Target, an OmpH family outer membrane protein from Bacillota (possibly one domain of it): MLLLAGLLSISLPGEAKRNADVGYIDMEHLQQALPQFVEAQQFYREMETELRSFAQYKETEFRNMMARWEREKEQELKGKEGKEREEIEQKYVSKVEQEITRVEKEIEKKRQELLSRAYQRMDETRQWLEEIVEAVADEEGVSLVLEKGAVFYGGIDLTEKVLQAAEE
Starting binder, a 71-residue minibinder: FFFFSGFRALIAFIEAALSILQRFVRELREAASSSSDDDDDDDDADERFRRAVAILELELESLREAFSSSS

Here is the predicted structure of the unmutated complex.
Amino acid sequence: MLLLAGLLSISLPGEAKRNADVGYIDMEHLQQALPQFVEAQQFYREMETELRSFAQYKETEFRNMMARWEREKEQELKGKEGKEREEIEQKYVSKVEQEITRVEKEIEKKRQELLSRAYQRMDETRQWLEEIVEAVADEEGVSLVLEKGAVFYGGIDLTEKVLQAAEE
Amino acid sequence: FFFFSGFRALIAFIEAALSILQRFVRELREAASSSSDDDDDDDDADERFRRAVAILELELESLREAFSSSS
Repeated sequence: MLLLAGLLSISLPGEAKRNADVGYIDMEHLQQALPQFVEAQQFYREMETELRSFAQYKETEFRNMMARWEREKEQELKGKEGKEREEIEQKYVSKVEQEITRVEKEIEKKRQELLSRAYQRMDETRQWLEEIVEAVADEEGVSLVLEKGAVFYGGIDLTEKVLQAAEE
Repeated sequence: FFFFSGFRALIAFIEAALSILQRFVRELREAASSSSDDDDDDDDADERFRRAVAILELELESLREAFSSSS
């Protein structure tokens, strides 16, 4: 006759904690309380303003350039006929095409620059928070940390400890 | 996912504004190429360029309204 202890009454060697193994953080609270999140949101708003200004500047620049070249073309065409006229008109077509190509390259460069800066700031803020949460989880003996909205019941609320750790 | 409030809106705005600018460039290129061979088409080319600028202005204003109307 074997005296077999219950299936789960024997301790869990790798998980021998009296507390839950799962923690959670209230990201809504952290975003309101931590200056690093306020600064990140301000940074994103500034980028939106920068892009809006870039687009308006390109419109104005192109409109002004076209008006200038139209006037210059009209002056060059005075007293010109046949082949001379055609050569002048082709010159201005080429100028417009070169400018269109330049603007296209500037737009793509601006896109890559803005997206790179936005994702870099996002990654920096994420890495900063992850390091703090990892440290708090290690101190509390927690193996998994969820966002509060994913938790139906239970777990350890780590929000205050994360706030305290971030402020050090 | 609300971890970085406003980030997705920022990315969407960047992509939308740049798509508008890229359409503007395409319209300019088409206008320039379609008018080059006709002796009397200078006025038509200028009209197409002015139309492309007007469309760009309307699209940028519409974008501004979509992303800033919450104020």

The site lies on two helical stretches of the target. One runs from about Met27 to Glu74, the other from about Arg85 to Arg126. Both offer greasy side chains (Met47, Leu51, Phe54, Phe62, Ile107, Leu115, Met122) set among many charged ones (Glu59, Arg63, Glu70, Glu97, Glu104, Arg111).

The binder has a short Phe-rich opening loop, then helix 1, a linking loop and helix 2. Helix 1 supplies most of the greasy contacts, including Phe7, Leu10, Ile14, Leu18 and Leu21. Its Glu15 pairs with target Arg111, and its Arg29 with target Glu104. In helix 2, Val53 rests against target Glu59, and Glu57 sits near that same acid, an awkward match of like charges.

The structures and the changes in binding described here are a computer model's predictions; nobody has observed them in an experiment. Each mutant is compared with the parent, meaning the best design so far.

Mutant 1: positions 2 and 53

What happens when Phe2→Ala in the opening loop is combined with Val53→Ser in helix 2?

Result: Predicted binding is improved, and this mutant becomes the parent. Phe2 covers target Met27, whereas Ala2 only grazes Gln31. Ser53 still touches target Glu59 and now hydrogen-bonds to both Glu59 and Arg63. Binder Phe24 also gains contact with Glu59. A likely reason is that a small polar side chain suits this charged patch better than valine, but the two swaps are not separated.

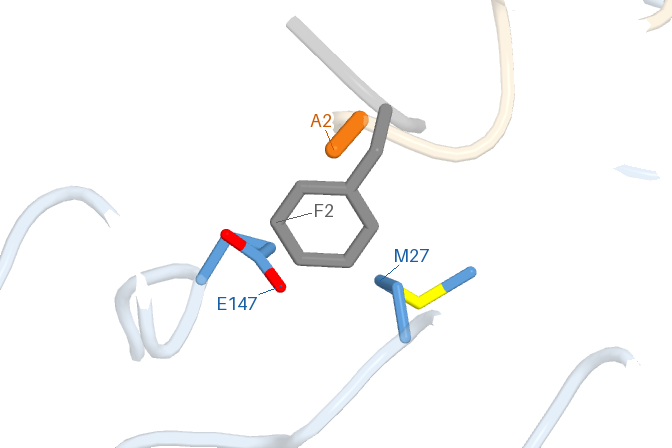
Phe2→Ala with the old side chain in gray, the new one in orange and target Met27 and Glu147 in blue, the old binder being laid onto the new pose. Here and below, any dashes link polar atoms that lie close in one sampled model; the text follows the consensus of the predictions, so the two can differ.

Mutant 2: position 56

Helix 2 carries a leucine at position 56. What does the larger, aromatic Leu56→Phe do?

Result: The swap is computed to be highly favorable, and it is carried forward. Leu56 touches only target Glu59; Phe56 reaches Ala55 and Gln56 as well. Elsewhere Phe1 gains Met27 and Leu18 gains Phe54, while Arg29 gives up its salt bridge with target Glu104. Since this is a single swap, the gain belongs to it, probably because the bigger ring covers more of the target surface.

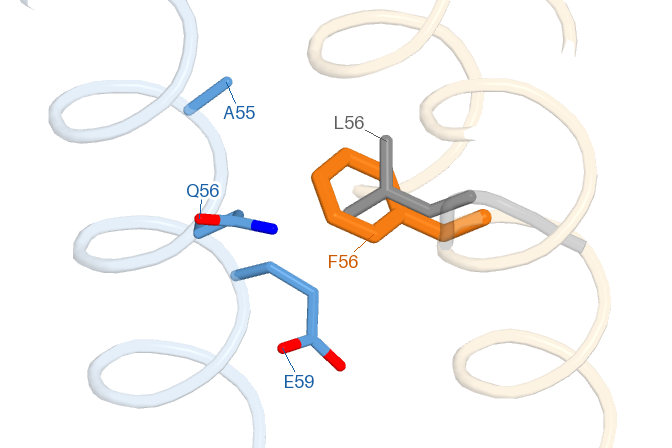
Leu56→Phe beside target Ala55, Gln56 and Glu59.

Mutant 3: position 7

Phe7 sits near the start of helix 1. Can it take one extra hydroxyl group, as Phe7→Tyr?

Result: There is a large predicted loss, and the parent stays. Phe7 nestles among target Tyr44, Ala118, Tyr119 and Met122. With tyrosine, the model no longer places the residue reliably against the target. The added hydroxyl is both polar and bulky, which may be a poor fit for a mostly greasy spot.

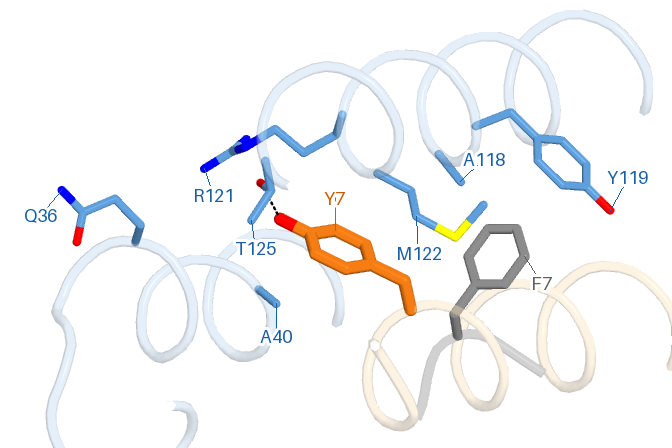
Phe7→Tyr with target Gln36, Ala40, Ala118, Tyr119, Arg121, Met122 and Thr125.

Mutant 4: positions 2 and 32

Ala2→Thr alters the opening loop, and Ala32→Trp puts a very large side chain late in helix 1. Does the pair help?

Result: Predicted binding is unchanged, so the parent is kept. Thr2 makes only glancing contact with target Glu28 and Gln31, much as Ala2 does with Gln31. Trp32 is far busier than Ala32, covering Met66, Lys73, Tyr92, Val93 and Val96. The contacts do not explain why so much new surface brings no predicted benefit.

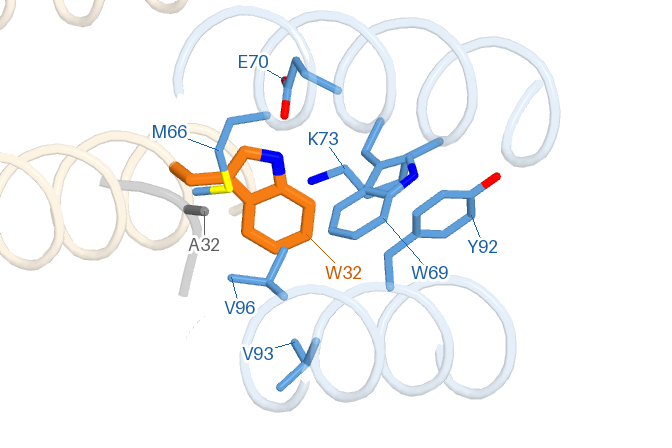
Ala32→Trp with target Met66, Trp69, Glu70, Lys73, Tyr92, Val93 and Val96.

Mutant 5: positions 4 and 53

Phe4→Tyr adds a hydroxyl in the opening loop, and Ser53→Thr adds a methyl group in helix 2. How does the pair fare?

Result: Predicted affinity falls, and the parent stands. Phe4 lies against target Met122 and Arg126; Tyr4 leaves both for Phe37. Thr53 loses the hydrogen bonds that Ser53 makes to Glu59 and Arg63. The binder also shifts in its pose, and Phe7 loses Tyr44. Tyrosine's added polarity may suit Met122 poorly, but either swap could be responsible.

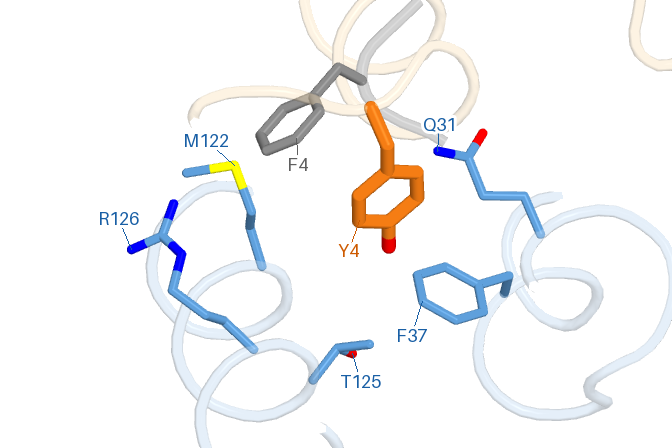
Phe4→Tyr with target Gln31, Phe37, Met122, Thr125 and Arg126.

Mutant 6: positions 2 and 24

Ala2→Ser is a small change in the loop. Phe24→Lys, in the middle of helix 1, trades an aromatic ring for a positive charge. What does the model make of them together?

Result: This pair is computed to be strongly unfavorable, and the parent remains. Ser2 brushes Gln31 just as Ala2 does. Phe24 rests on target Glu59, while Lys24 finds no lasting partner, despite the acid nearby. The pose shifts, and Leu18 loses Phe54. The lost aromatic contact at 24 is the likelier cause, though the pair leaves this unproven.

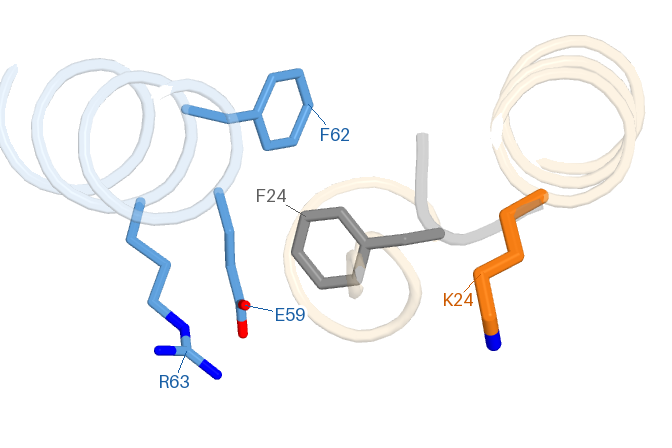
Phe24→Lys with target Glu59, Phe62 and Arg63.

Mutant 7: position 15

Glu15 lies in helix 1. What if its acid is kept but its side chain shortened, as Glu15→Asp?

Result: Predicted binding is unchanged, and the swap is not adopted. Glu15 forms a salt bridge with target Arg111; Asp15 only brushes it, presumably because its side chain is shorter. Phe1 loses Met27 and Ile11 loses Tyr119, while Leu10 gains Glu48. In the model, then, weakening this one salt bridge costs little.

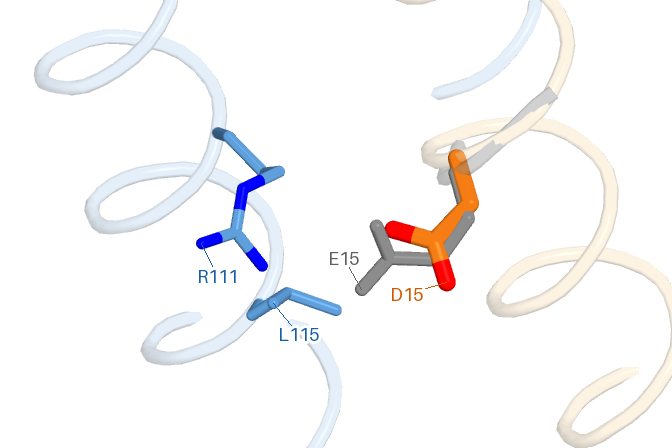
Glu15→Asp with target Arg111 and Leu115.

Mutant 8: positions 15 and 49

Glu15→Gln removes a charge from helix 1, and Phe49→Leu removes a ring from helix 2. Can the parent spare both?

Result: A predicted loss follows, and the parent is retained. Gln15 keeps a hydrogen bond to target Arg111 in place of the salt bridge. Phe49 covers Met66 and Ala67, but Leu49 touches Arg63 instead. Leucine's smaller, non-aromatic side chain may cover the greasy patch less well, yet the two swaps cannot be told apart.

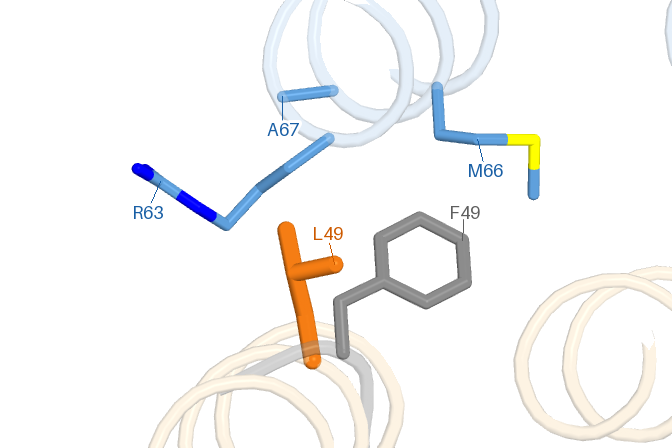
Phe49→Leu with target Arg63, Met66 and Ala67.

Mutant 9: positions 1 and 10

Phe1→Asn makes the first residue polar, and Leu10→Pro places a proline within helix 1. What follows?

Result: Predicted affinity falls sharply, and the parent stays. Phe1 touches target Met27 and Glu147, and Leu10 packs against Tyr44 and Met47. In the mutant, neither new residue is placed with confidence. Proline disrupts helices, so Leu10→Pro is the natural suspect, although Phe1→Asn was changed with it.

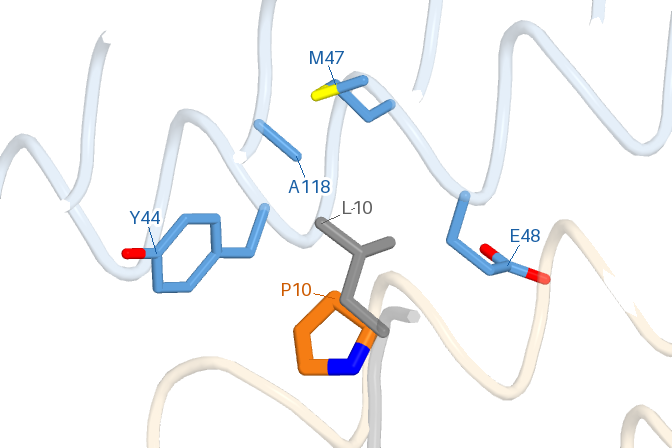
Leu10→Pro with target Tyr44, Met47, Glu48 and Ala118, the mutant being laid onto the earlier design's pose.

Mutant 10: positions 26 and 64

Arg26→Met, in helix 1, drops a positive charge. Arg64→Glu, in helix 2, reverses one. Is the new balance of charge better?

Result: The model sees no real change, and the parent is kept. Met26 grazes target Ile100 and Glu104, where Arg26 grazes Glu104 alone. Arg64 lies uncomfortably close to target Arg52, a like charge; Glu64 turns that clash into a salt bridge. Phe1, however, loses Met27. Why the repaired charge pair earns no predicted gain is not clear from the contacts.

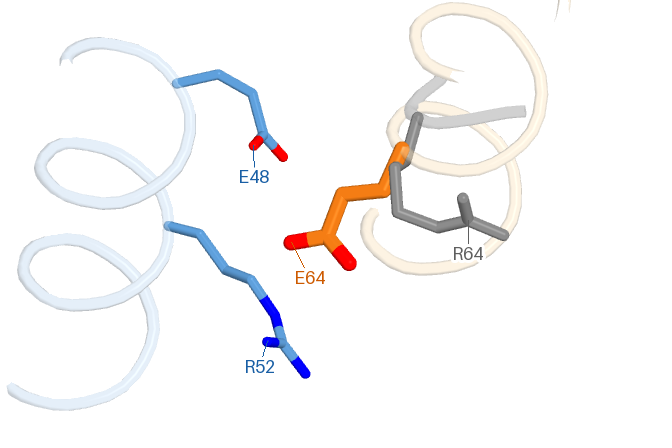
Arg64→Glu with target Glu48 and Arg52.

Mutant 11: positions 4 and 32

Phe4→Ile swaps a ring for a branched greasy side chain in the loop, and Ala32→Val slightly enlarges a side chain in helix 1. Does greasiness alone suffice at position 4?

Result: Predicted binding is reduced, and the parent holds. Ile4 keeps no steady contact, whereas Phe4 lies on target Met122 and Arg126. Val32 does gain a firmer hold on Met66. The smaller isoleucine probably cannot replace the ring's reach, but the paired swap leaves some doubt.

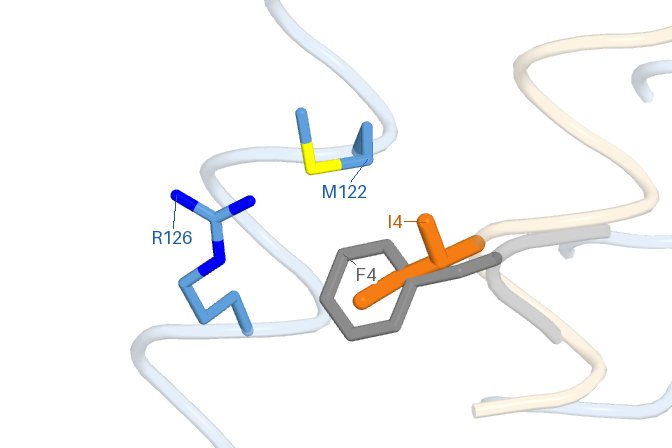
Phe4→Ile with target Met122 and Arg126.

Mutant 12: positions 24 and 29

Both swaps are in helix 1: Phe24→Arg brings in a charge, and Arg29→Tyr takes one away. How does the exchange turn out?

Result: The pair is computed to be very unfavorable, and the parent remains. Arg24 has no steady partner, whereas Phe24 rests on target Glu59. Tyr29 touches Phe62, Val96 and Ile100 but gives up Arg29's salt bridge with Glu97. Loss of the ring at 24 and loss of the charge pair at 29 are both plausible causes, and this mutant cannot rank them.

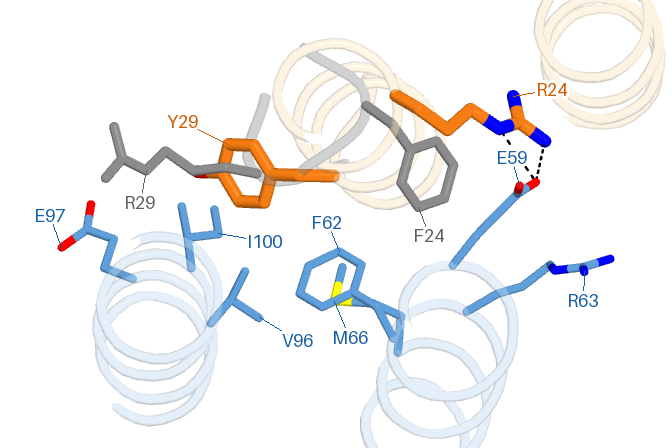
Arg29→Tyr and Phe24→Arg with target Glu59, Phe62, Arg63, Met66, Val96, Glu97 and Ile100.

Mutant 13: positions 18 and 19

Leu18→Thr and Ser19→Gly are neighbors in the middle of helix 1. What do they do together?

Result: The model predicts a large loss, and the parent is unchanged. Leu18 is packed among target Leu51, Phe54, Ile107 and Arg111, and Thr18 keeps only Arg111. Position 19 has no steady contact before or after. Threonine is smaller and more polar than leucine, which fits the lost greasy contacts, though Gly19 may also loosen the helix.

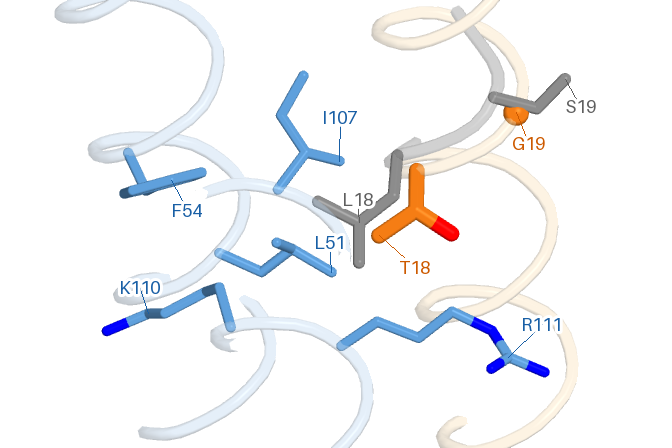
Leu18→Thr and Ser19→Gly with target Leu51, Phe54, Ile107, Lys110 and Arg111.

Mutant 14: positions 42 and 68

Asp42→Ala removes an acid near the start of helix 2, and Ser68→Asp adds one near its end. Does moving the charge matter?

Result: There is a predicted gain, and this mutant becomes the parent. Asp42 has no steady contact, while Ala42 settles against target Glu70, Arg71 and Glu74. Phe49 also gains Arg63 and Glu70. Position 68 touches nothing steadily in either design. Removing an acid from beside two target acids probably helps, but Ser68→Asp came along with it.

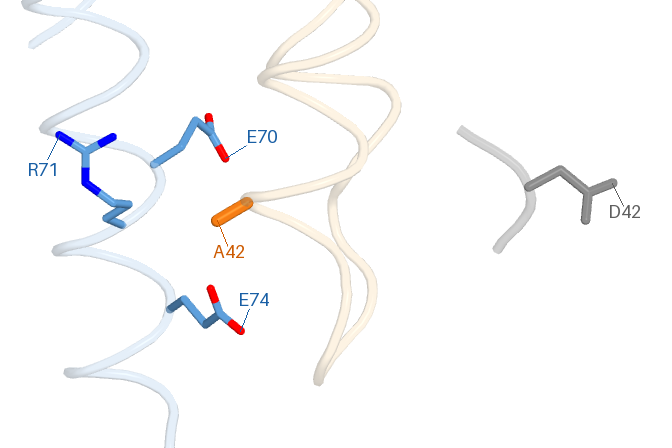
Asp42→Ala with target Glu70, Arg71 and Glu74, the old binder being laid onto the new pose.

Mutant 15: positions 22 and 32

Gln22→Lys and Ala32→Lys add two positive charges to helix 1. Does a target so rich in acids welcome them?

Result: Predicted affinity drops steeply, and the parent stays. Lys22 packs against target Ile107. Lys32 forms a salt bridge with Glu70 and touches Met66 and Val96, but it also crowds the like-charged Lys73. Ala42 loses Glu70, Arg71 and Glu74. Repulsion from Lys73 may contribute, though the contacts alone hardly account for so large a drop.

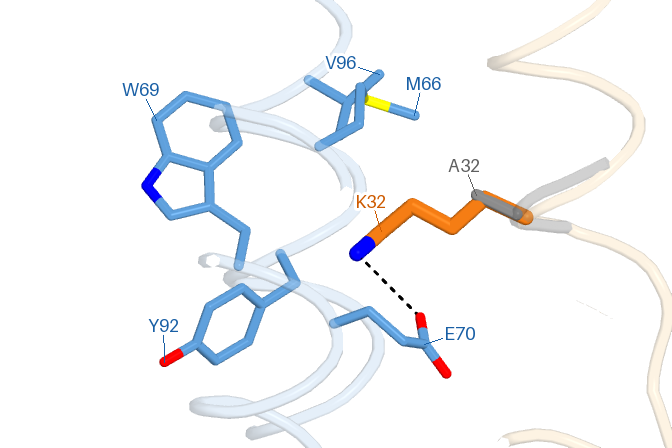
Ala32→Lys with target Met66, Trp69, Glu70, Tyr92 and Val96.

Mutant 16: positions 18 and 49

Leu18→Thr returns in helix 1, now with Phe49→Val in helix 2. Is the outcome any different with this partner?

Result: Predicted binding is unchanged, and the parent is kept. Here Thr18 holds on to target Leu51, Ile107 and Arg111, losing only Phe54. Val49 touches Arg63 alone, whereas Phe49 also covers Met66, Ala67 and Glu70. Thr18's better-preserved contacts agree with the mild outcome, but nothing shows why they survive in this pairing.

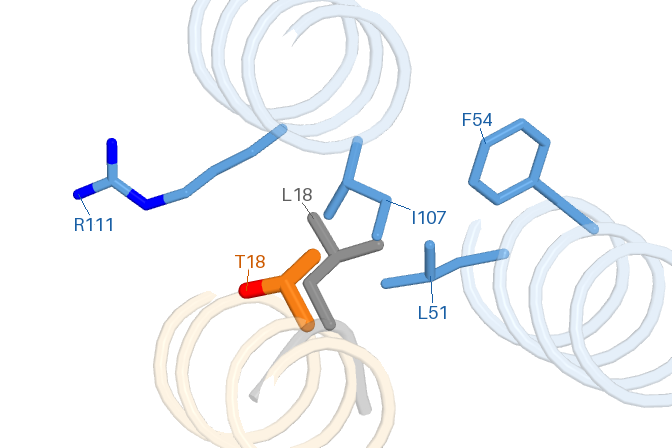
Leu18→Thr with target Leu51, Phe54, Ile107 and Arg111.

Mutant 17: positions 1 and 11

Phe1→Ser trims the first residue, and Ile11→Val shortens a greasy side chain in helix 1. Are these contacts essential?

Result: The model again finds no meaningful difference, and the parent stands. Ser1 loses target Met27 and only grazes Glu147. Val11 keeps Leu115 but gives up Tyr119. Valine remains greasy, which may be why the slimmer side chain is tolerated.

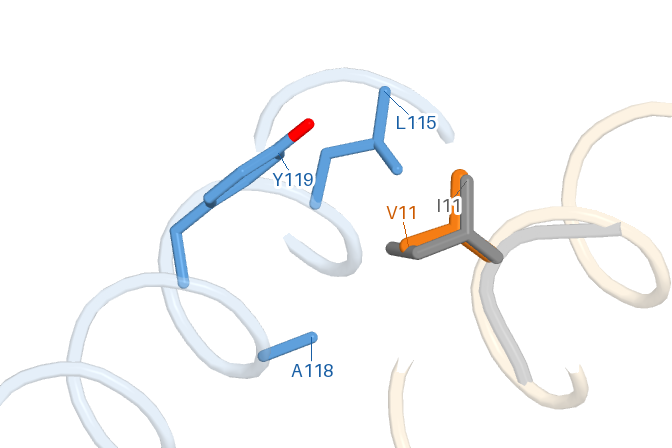
Ile11→Val with target Leu115, Ala118 and Tyr119.

Mutant 18: position 18

What does Leu18→Thr do in helix 1 when nothing else changes?

Result: A large predicted loss appears, and the parent is retained. Thr18 keeps target Arg111 but loses Leu51, Phe54 and Ile107. The pose shifts, and Leu21 and Val25 lose contacts too. Arg29 gains a salt bridge with Glu104, which does not make up the difference. As a single swap, this ties the loss to position 18, probably through threonine's smaller, more polar side chain.

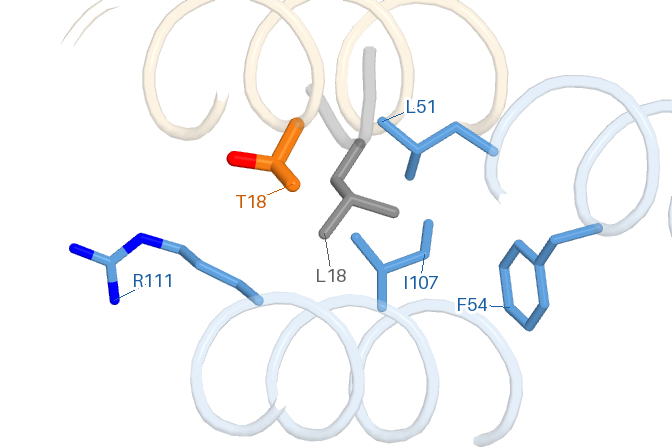
Leu18→Thr, made alone, with target Leu51, Phe54, Ile107 and Arg111.

The best design

The best design overall is mutant 14. It carries Phe2→Ala, Val53→Ser, Leu56→Phe, Asp42→Ala and Ser68→Asp, and its predicted gain over the starting binder is large.

Final binder: FAFFSGFRALIAFIEAALSILQRFVRELREAASSSSDDDDDADDADERFRRASAIFELELESLREAFDSSS

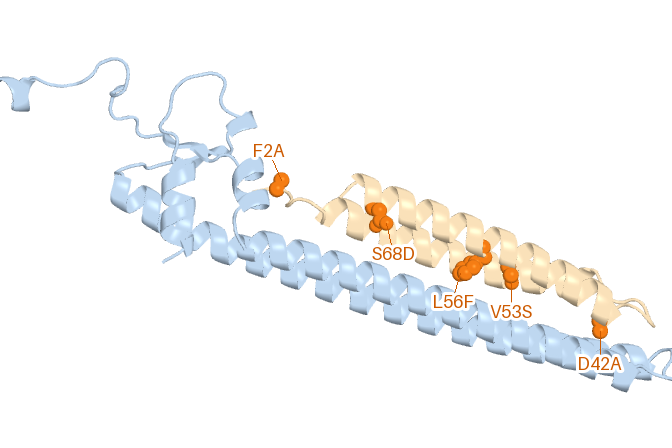
The whole final complex, with the target in pale blue, the binder in pale orange and the side chains that differ from the start as orange spheres.

What this target wants from a binder

The predictions favor a greasy face along helix 1. Phe7, Leu10, Ile11, Ile14, Leu18, Leu21, Val25 and Leu28 carry much of it. Position 7 wants phenylalanine rather than tyrosine. Position 18 wants leucine: threonine alone is costly, though one pairing with Val49 hides the cost. Position 11 appears to accept valine. Proline at 10 is best avoided, although it was tested only alongside another swap.

Aromatic rings also matter beyond that face. Phe56 has the clearest support, from a single swap. Phe4 and Phe24 look valuable, since each replacement tried there came with a predicted loss, but always in a pair. The evidence at 49 is mixed.

Near the target's charged residues, the modelled preference is for small or well-matched side chains. Ser53 can hydrogen-bond to Glu59 and Arg63, and Ala42 sits well beside Glu70 and Glu74. Arg29 pairs with Glu97 and is probably worth keeping, though its one replacement was tested in a pair. Glu15 pairs with Arg111, yet aspartate there costs nothing in the model. Above all, the predictions warn against assuming that a new contact or salt bridge must help: Trp32 and Glu64 gain contacts without a predicted benefit, and Lys32 gains a salt bridge in a mutant that fares much worse.